The target was a DUF3310 domain-containing protein.

Target sequence: MTEKVSFKFSEDKILKELYDYISATYKGHYSTNQFQSTEFIIDCGHGEGFMLGNIIKYAQRYGKKNGLNRSDLLKVAHYAIMALHINQMQNENGEIDDANK

Starting binder sequence: GEEEEAEEALELFEEAEKDDAKADIYFVGAAASDPDDEKEVKVAKALIKLAIKEAKKHPKGSKEKRFYLLVIAITAHAFGFEDVNVLEIAKQ

A model of the two together, with the target as the first chain:
Amino acid sequence: MTEKVSFKFSEDKILKELYDYISATYKGHYSTNQFQSTEFIIDCGHGEGFMLGNIIKYAQRYGKKNGLNRSDLLKVAHYAIMALHINQMQNENGEIDDANK
Amino acid sequence: GEEEEAEEALELFEEAEKDDAKADIYFVGAAASDPDDEKEVKVAKALIKLAIKEAKKHPKGSKEKRFYLLVIAITAHAFGFEDVNVLEIAKQ
């Protein structure tokens, strides 16, 4: 007997869309300079703030100049993933304790 | 013009850096610009030129140089300037 998650908000389909969206930024030969800028910001200790600030930026743009632009929401999700990555790196390096403290 | 607006933007970054508790929010707030706005793109390019000039005044590895490199990195990322290589600038 196998339990199967019945997603009520299309999480499995949206996660696939997000995966394809992010993958396409790599396949478009996204500039190595953009990745270097992001890595530099993280190395300076501003990674979390930078990712959270960009979440705020694209959330504010949603429904404005380009209407209800789905790509603004995808950008919000992408920056949230990068924030999770930074959190994971900090946990692995012993720089922060998890929420169980 | 663009140069004056770039100087004002750089002052906002410098103010934000002095206030540690707000620095990350101010970095994004100062770079929270519209890359589809031609005037903002010109100001952002002027800001990068100004920040490069300021970075060159400081020794490699100094806290001051890293700050101006950070301004360059944030601005280039916010506007999608693919020709800006912050690591090569850091070597100057």
């Amino acid at each position: 007997m196998t339990e199967k998650v019945s997603f009520k908000f299309s999480e499995d389909k949206i996660l696939k869309e997000l995966y394809d969206y992010i993958s396409a930024t790599y396949k478009g030969h996204y500039s190595t300079n953009q990745f270097q800028s992001t890595e530099f910001i993280i190395d300076c200790g501003h990674g979390e703030g930078f990712m959270l600030g960009n979440i705020i930026k694209y959330a504010q743009r949603y429904g404005k100049k380009n209407g209800l632009n789905r790509s603004d929401l995808l950008k919000v999700a992408h920056y949230a993933i990068m924030a999770l990555h930074i959190n994971q790196m900090q946990n692995e390096n012993g720089e922060i304790d998890d929420a169980n403290k | 013009g663009e140069e004056e607006e770039a100087e004002e933007a750089l002052e906002l970054f410098e103010e934000a850096e002095k206030d540690d508790a707000k620095a990350d929010i101010y970095f994004v707030g100062a770079a929270a610009s519209d890359p589809d706005d031609e005037k903002e793109v010109k100001v952002a390019k002027a800001l990068i030129k100004l920040a490069i000039k300021e970075a060159k005044k400081h020794p490699k590895g100094s806290k001051e140089k890293r700050f101006y490199l950070l301004v360059i990195a944030i601005t280039a990322h916010a506007f999608g300037f693919e020709d800006v290589n912050v690591l090569e600038i850091a070597k100057q």

All structures and shifts in binding described here were computed, and none was measured.

## Variant 1: E82Y

Binder loop residue E82, which formed a backbone hydrogen bond with target N33, became tyrosine. Predicted binding was about the same as for the starting baseline. Y82 kept that bond and leaned against target Y30 and Q34, while binder N85 lost its hydrogen bond to target Q36, possibly offsetting the gain.

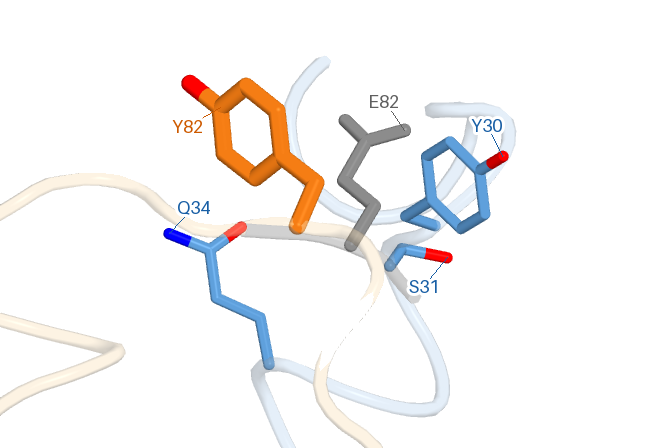
E82Y near target Y30, S31 and Q34, with the old side chain gray, the new one orange and target residues blue. Throughout, dashed lines are the polar contacts of just the one model drawn; the discussion ignores those that don't recur across predictions.

## Variant 2: E82Q

The same glutamate, bonded through the backbone to target N33, was changed to its neutral amide. Computed binding held steady. Q82 retained the bond and touched target Y30, suggesting that the negative charge was dispensable.

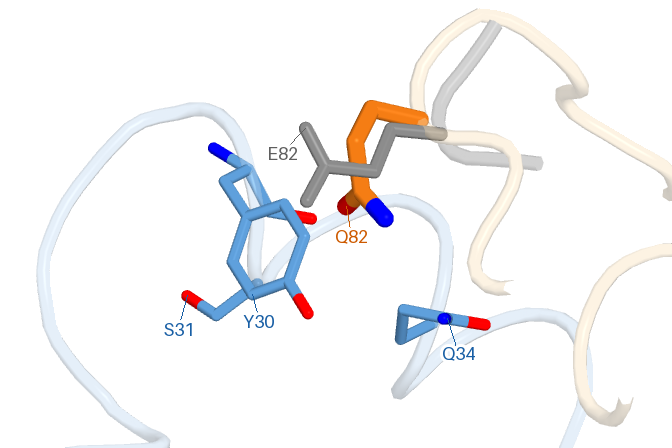
E82Q beside target Y30, S31 and Q34.

## Variant 3: V28M

In binder helix 2, methionine replaced V28, which only grazed target G53. Predicted binding hardly moved. The longer side chain reached target G49, L52 and G53, and binder S33 gained a backbone hydrogen bond with target K57. Why these additions brought no benefit was unclear.

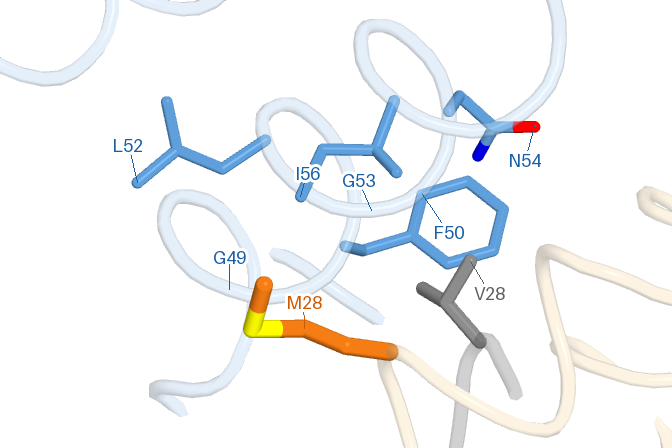
V28M with target G49, F50, L52, G53, N54 and I56.

## Variant 4: H77V

H77 in binder helix 4 hydrogen-bonded to target T38 and Y79 and rested against F50. With valine in its place, predicted binding was much stronger, and this variant became the baseline.

V77 sat against target S37, I41 and F50. Binder A76 and F81 gained backbone hydrogen bonds with target Q34, while binder N85 lost its bonds to target N33 and Q36. A compact nonpolar side chain probably suited the hydrophobic I41 and F50 surface better than a bulkier, polar imidazole, whose hydrogen bonds may not have repaid the cost of leaving water.

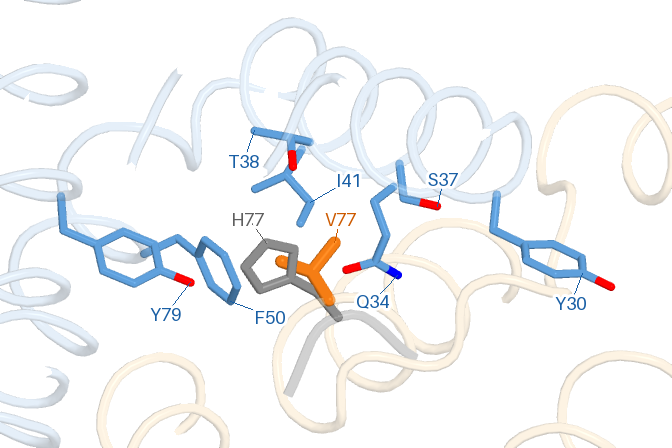
H77V among target Q34, S37, T38, I41, F50 and Y79.

## Variant 5: A23Y and V77H

Binder loop residue A23, with no lasting target contact, became tyrosine, and V77, against target S37, I41 and F50, returned to histidine. Computed binding went down sharply. Y23 touched target L52, H77 kept only target F50, and the backbone bonds with target Q34 disappeared. Given variant 4, histidine was the likely cause, although A23Y was not tested alone.

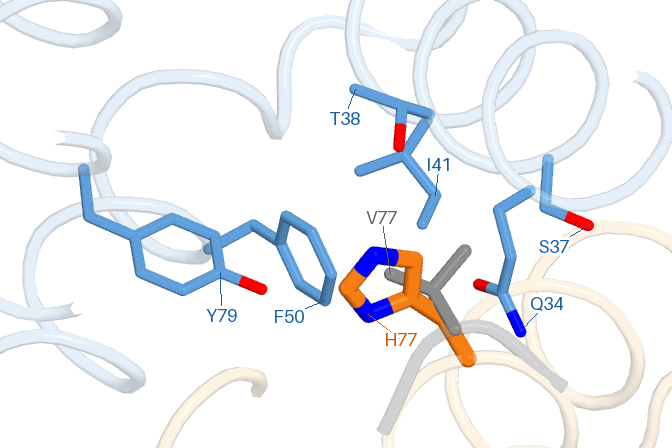
V77H among target Q34, S37, T38, I41, F50 and Y79.

## Variant 6: E82D

Binder E82, now touching target Y30 as well as bonding with N33, was shortened to aspartate. There was no real change in predicted binding. D82 kept both interactions, so neither seemed to need the longer side chain.

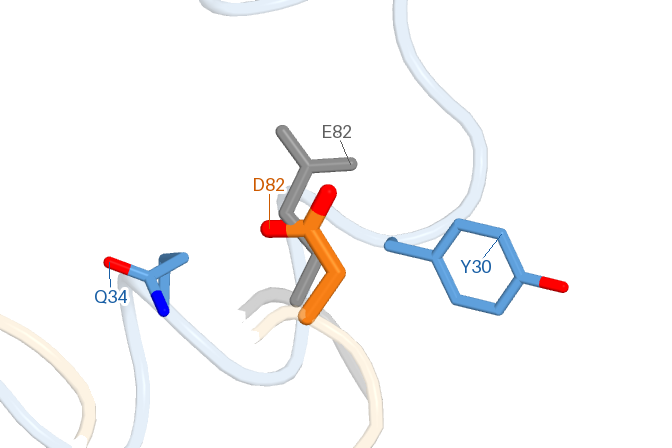
E82D next to target Y30 and Q34.

## Variant 7: L69V

L69 in binder helix 4 lay against target F40. Mutating it to valine left computed binding essentially level. The smaller hydrophobic residue still reached F40, which may have sufficed, though binder N85 and V86 lost contact with target N33 and F40, respectively.

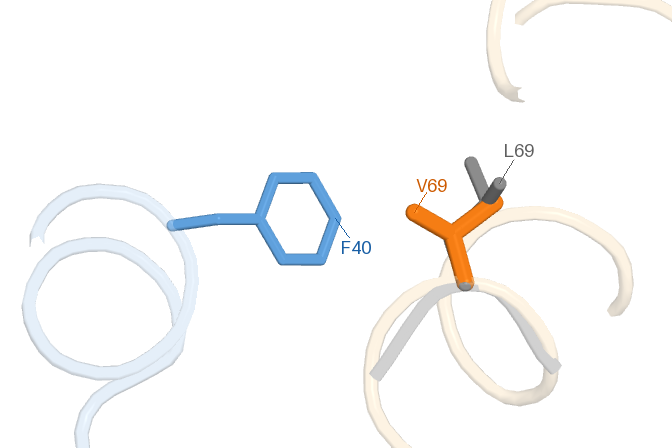
L69V beside target F40.

## Variant 8: A73Q

Glutamine replaced A73 of binder helix 4, whose methyl group nestled against target S37 and I41. Predicted binding was far weaker. Q73 hydrogen-bonded to target S37 and met F40 but lost I41. Binder R66 and L70 also came against F40, while binder N85 and V86 lost contacts. The site probably lacked room for a long side chain, even one forming a hydrogen bond.

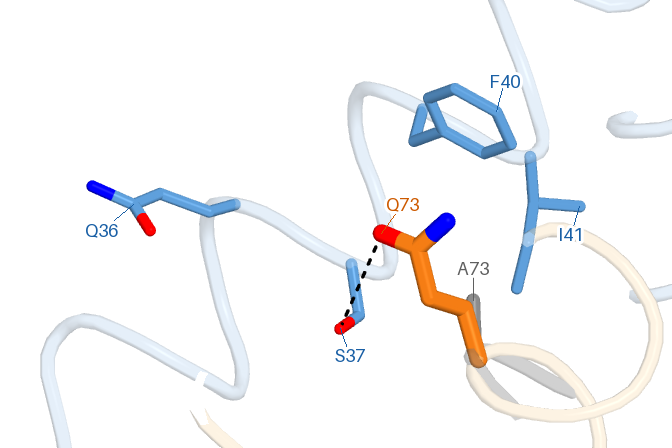
A73Q with target Q36, S37, F40 and I41.

## Variant 9: F27Y and D36N

F27 in binder helix 2, touching target H46, gained a hydroxyl, and binder loop residue D36, salt-bridged to target R61, became asparagine. Computed binding went down. Y27 contacted target H46 and G49, whereas N36 only brushed R61. Losing the charge pair was a plausible cause, but the two mutations were not separated.

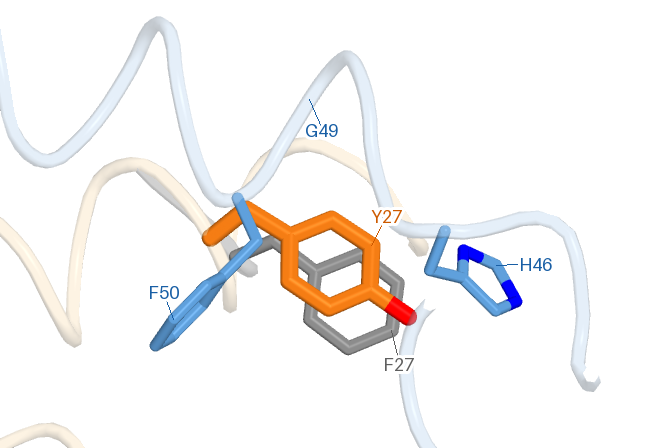
F27Y near target H46, G49 and F50.

## Variant 10: L69I

Binder L69, resting on target F40, was swapped for its isomer. Predicted binding stayed close to the baseline. I69 preserved the contact, and binder V86 shifted from target F40 to Q36. As with valine, the exact aliphatic shape appeared to matter little.

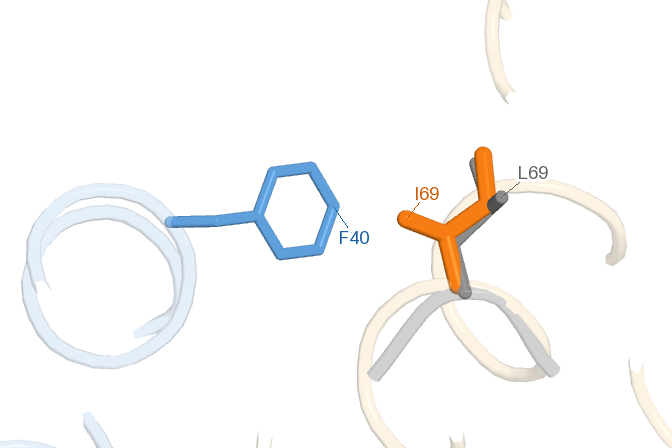
L69I next to target F40.

## Variant 11: A23E and A78S

Two binder alanines were mutated: loop residue A23, without a persistent target contact, to glutamate, and A78 in helix 4, backbone-bonded to target K57, to serine. Computed binding went up, and both mutations entered the baseline. E23 still had no stable partner and S78 kept the same hydrogen bond, so the contacts neither explained the gain nor showed which mutation supplied it.

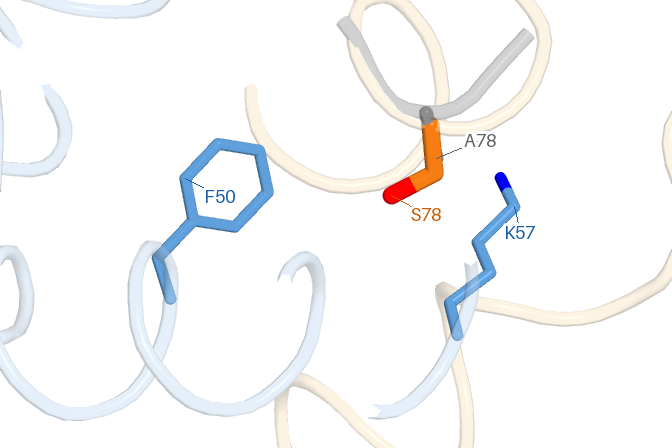
A78S with target F50 and K57.

## Variant 12: I74D

Aspartate replaced I74 of binder helix 4, which lay against target I41 and F50. The result was weaker predicted binding. D74 kept F50 but lost I41, and burying a carboxylate against this nonpolar patch was probably costly.

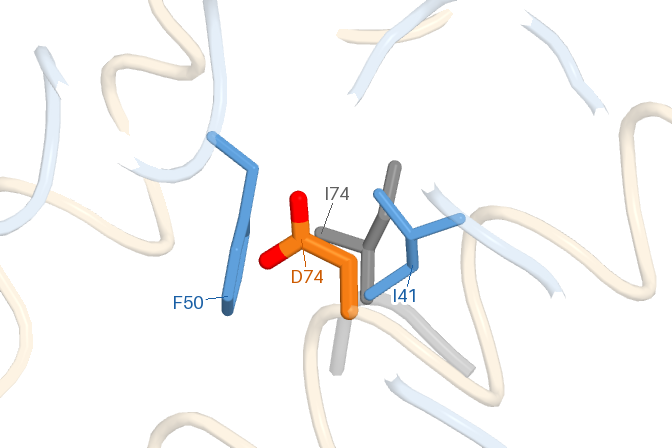
I74D beside target I41 and F50.

## Variant 13: D34A

Binder loop residue D34 formed salt bridges with target R61 and K65. When it was trimmed to alanine, computed binding went down. A34 touched target K57 and made a backbone hydrogen bond with it, which apparently could not replace an acid's attraction to the two basic side chains.

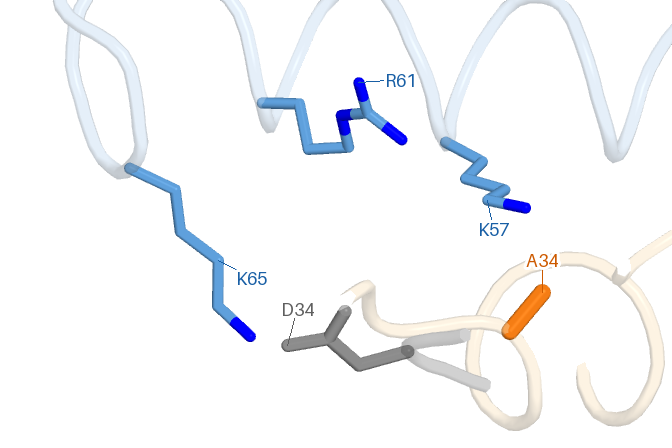
D34A with target K57, R61 and K65.

## Variant 14: D24A and R66P

Binder loop residue D24, lightly touching target H46 and G49, became alanine. R66 in binder helix 4, salt-bridged to target D43 and touching C44, became proline. Predicted binding was weaker for the pair. A24 had no consistent contact, and P66 only skimmed target F40. The lost salt bridge, proline's tendency to disrupt helices and the removal of D24 could each have contributed.

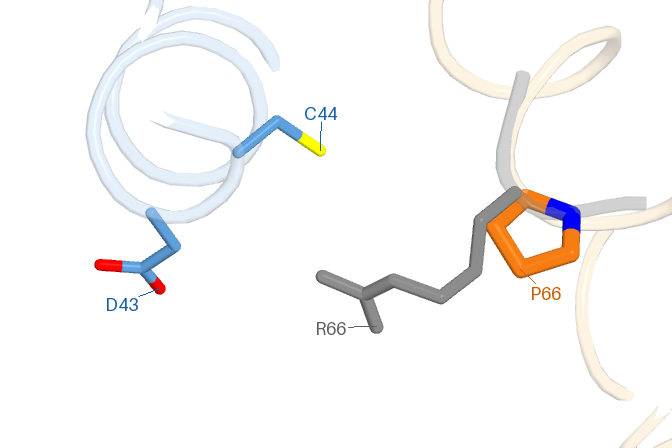
R66P near target D43 and C44.

## Variant 15: Y26G

Y26 in binder helix 2 had no sustained target contact and was reduced to glycine. Predicted binding was stronger, making this the new baseline.

G26 lightly touched target H46, G49 and F50. Binder A30 gained contact with target N54, as did binder L70 with target F40, while binder S78 lost its backbone bond with target K57. Removing the bulky ring may have let helix 2 settle more closely against the target.

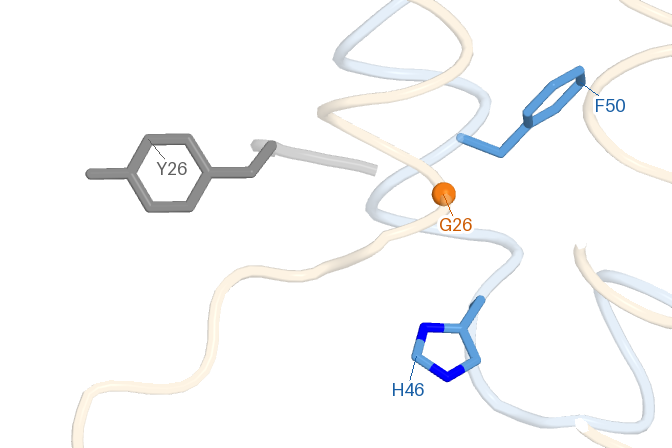
Y26G near target H46 and F50, with the old binder overlaid on the new pose.

## Variant 16: A73S

Binder A73, still tucked against target S37 and I41, became serine. Computed binding was about unchanged. S73 kept both contacts, although binder L70 lost target F40 and binder V86 lost target S37 and F40. The site seemed able to accommodate a small hydroxyl.

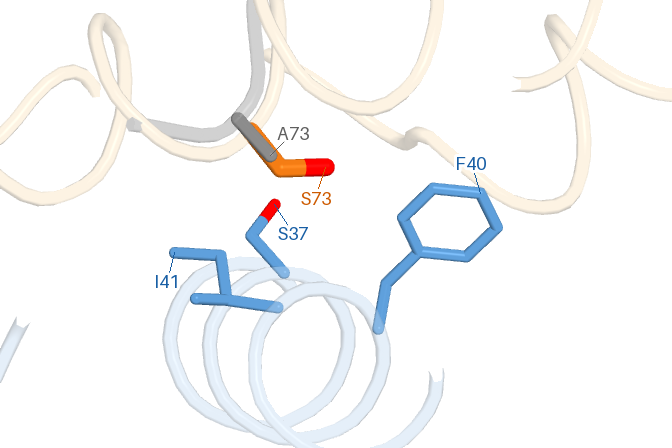
A73S with target S37, F40 and I41.

## Variant 17: A73L

Leucine was next placed at binder A73, in place of the methyl facing target S37 and I41. Computed binding went down steeply. Like glutamine, L73 met target S37 and F40 but not I41. Binder A76 lost its backbone bond with target Q34, and binder N85 parted from target N33. With serine tolerated, the losses from both a polar and a nonpolar long side chain pointed to size as the limit.

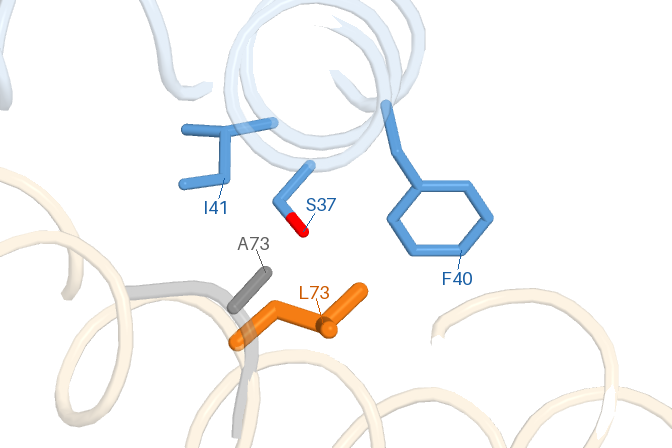
A73L among target S37, F40 and I41.

## Variant 18: E82D

Aspartate was tried again at binder E82, which in this baseline touched target Y30 and Q34 and was backbone-bonded to N33. Predicted binding remained much the same. D82 kept Y30 and the bond but lost Q34, and binder N85 lost contact with target N33. The backbone bond survived every substitution here, which may explain the tolerance.

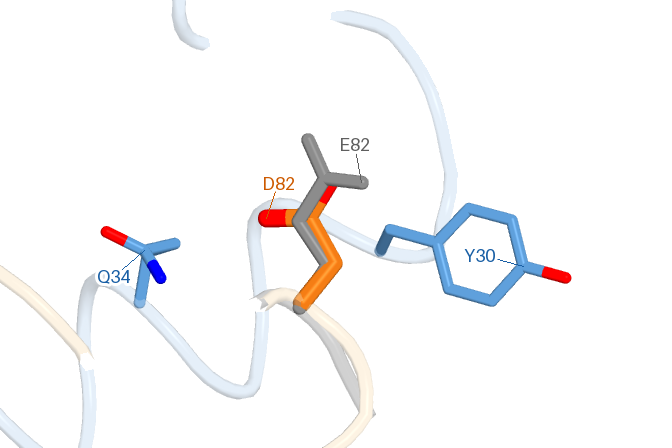
E82D beside target Y30 and Q34.

## Variant 19: V86L

V86 in binder helix 5, in contact with target S37 and F40, was enlarged to leucine. This made little difference to computed binding. L86 retained only F40, suggesting that a hydrophobic contact with the ring was adequate.

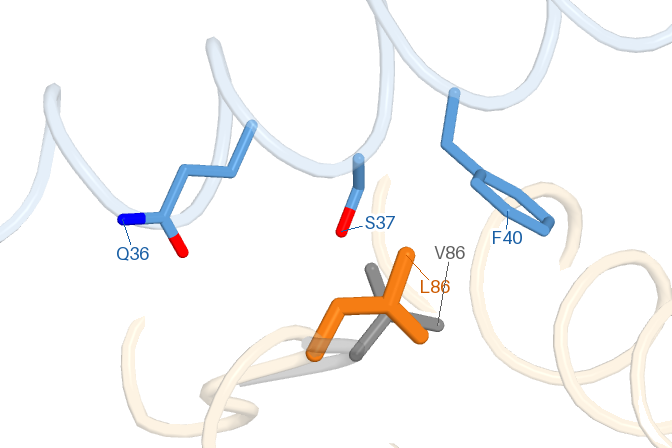
V86L near target Q36, S37 and F40.

## Final design

The best design was variant 15, carrying A23E, Y26G, H77V and A78S. Its predicted binding was much stronger than that of the start, and its interface was modelled with confidence.

Final binder sequence: GEEEEAEEALELFEEAEKDDAKEDIGFVGAAASDPDDEKEVKVAKALIKLAIKEAKKHPKGSKEKRFYLLVIAITAVSFGFEDVNVLEIAKQ

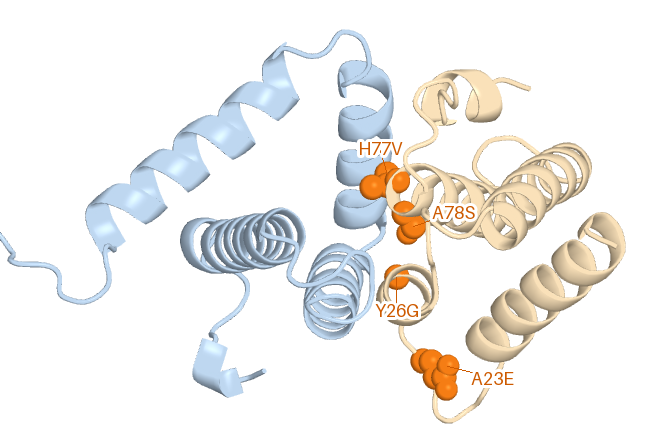
The final complex, with the target pale blue, the binder pale orange and side chains that differ from the start as orange spheres.

## What the predictions favored

The predictions favored a closely fitting, largely nonpolar face of binder helix 4 against target S37, F40, I41 and F50. On the binder, that meant valine rather than histidine at 77, a small alanine or serine at 73, and hydrophobic isoleucine at 74, with L70 alongside. Binder helix 2 covered the target surface around G49 and G53 through F27, A30 and A31, and fared better with glycine than tyrosine at 26.

Acidic binder loop residues suited the target's basic patch: D34 paired with target R61 and K65, and D36 with R61. The evidence was direct for D34, whereas binder D36, F27, D24, R66, E23 and S78 were only tested in double mutants. Binder positions 69 and 86 accepted the other aliphatic residues tried, 28 accepted methionine, and 82 tolerated varied chemistry.

The changes to avoid in the binder, by these predictions, were long side chains at 73, histidine at 77, a negative charge at 74 and loss of the acid at 34. Extra contacts alone did not ensure stronger predicted binding.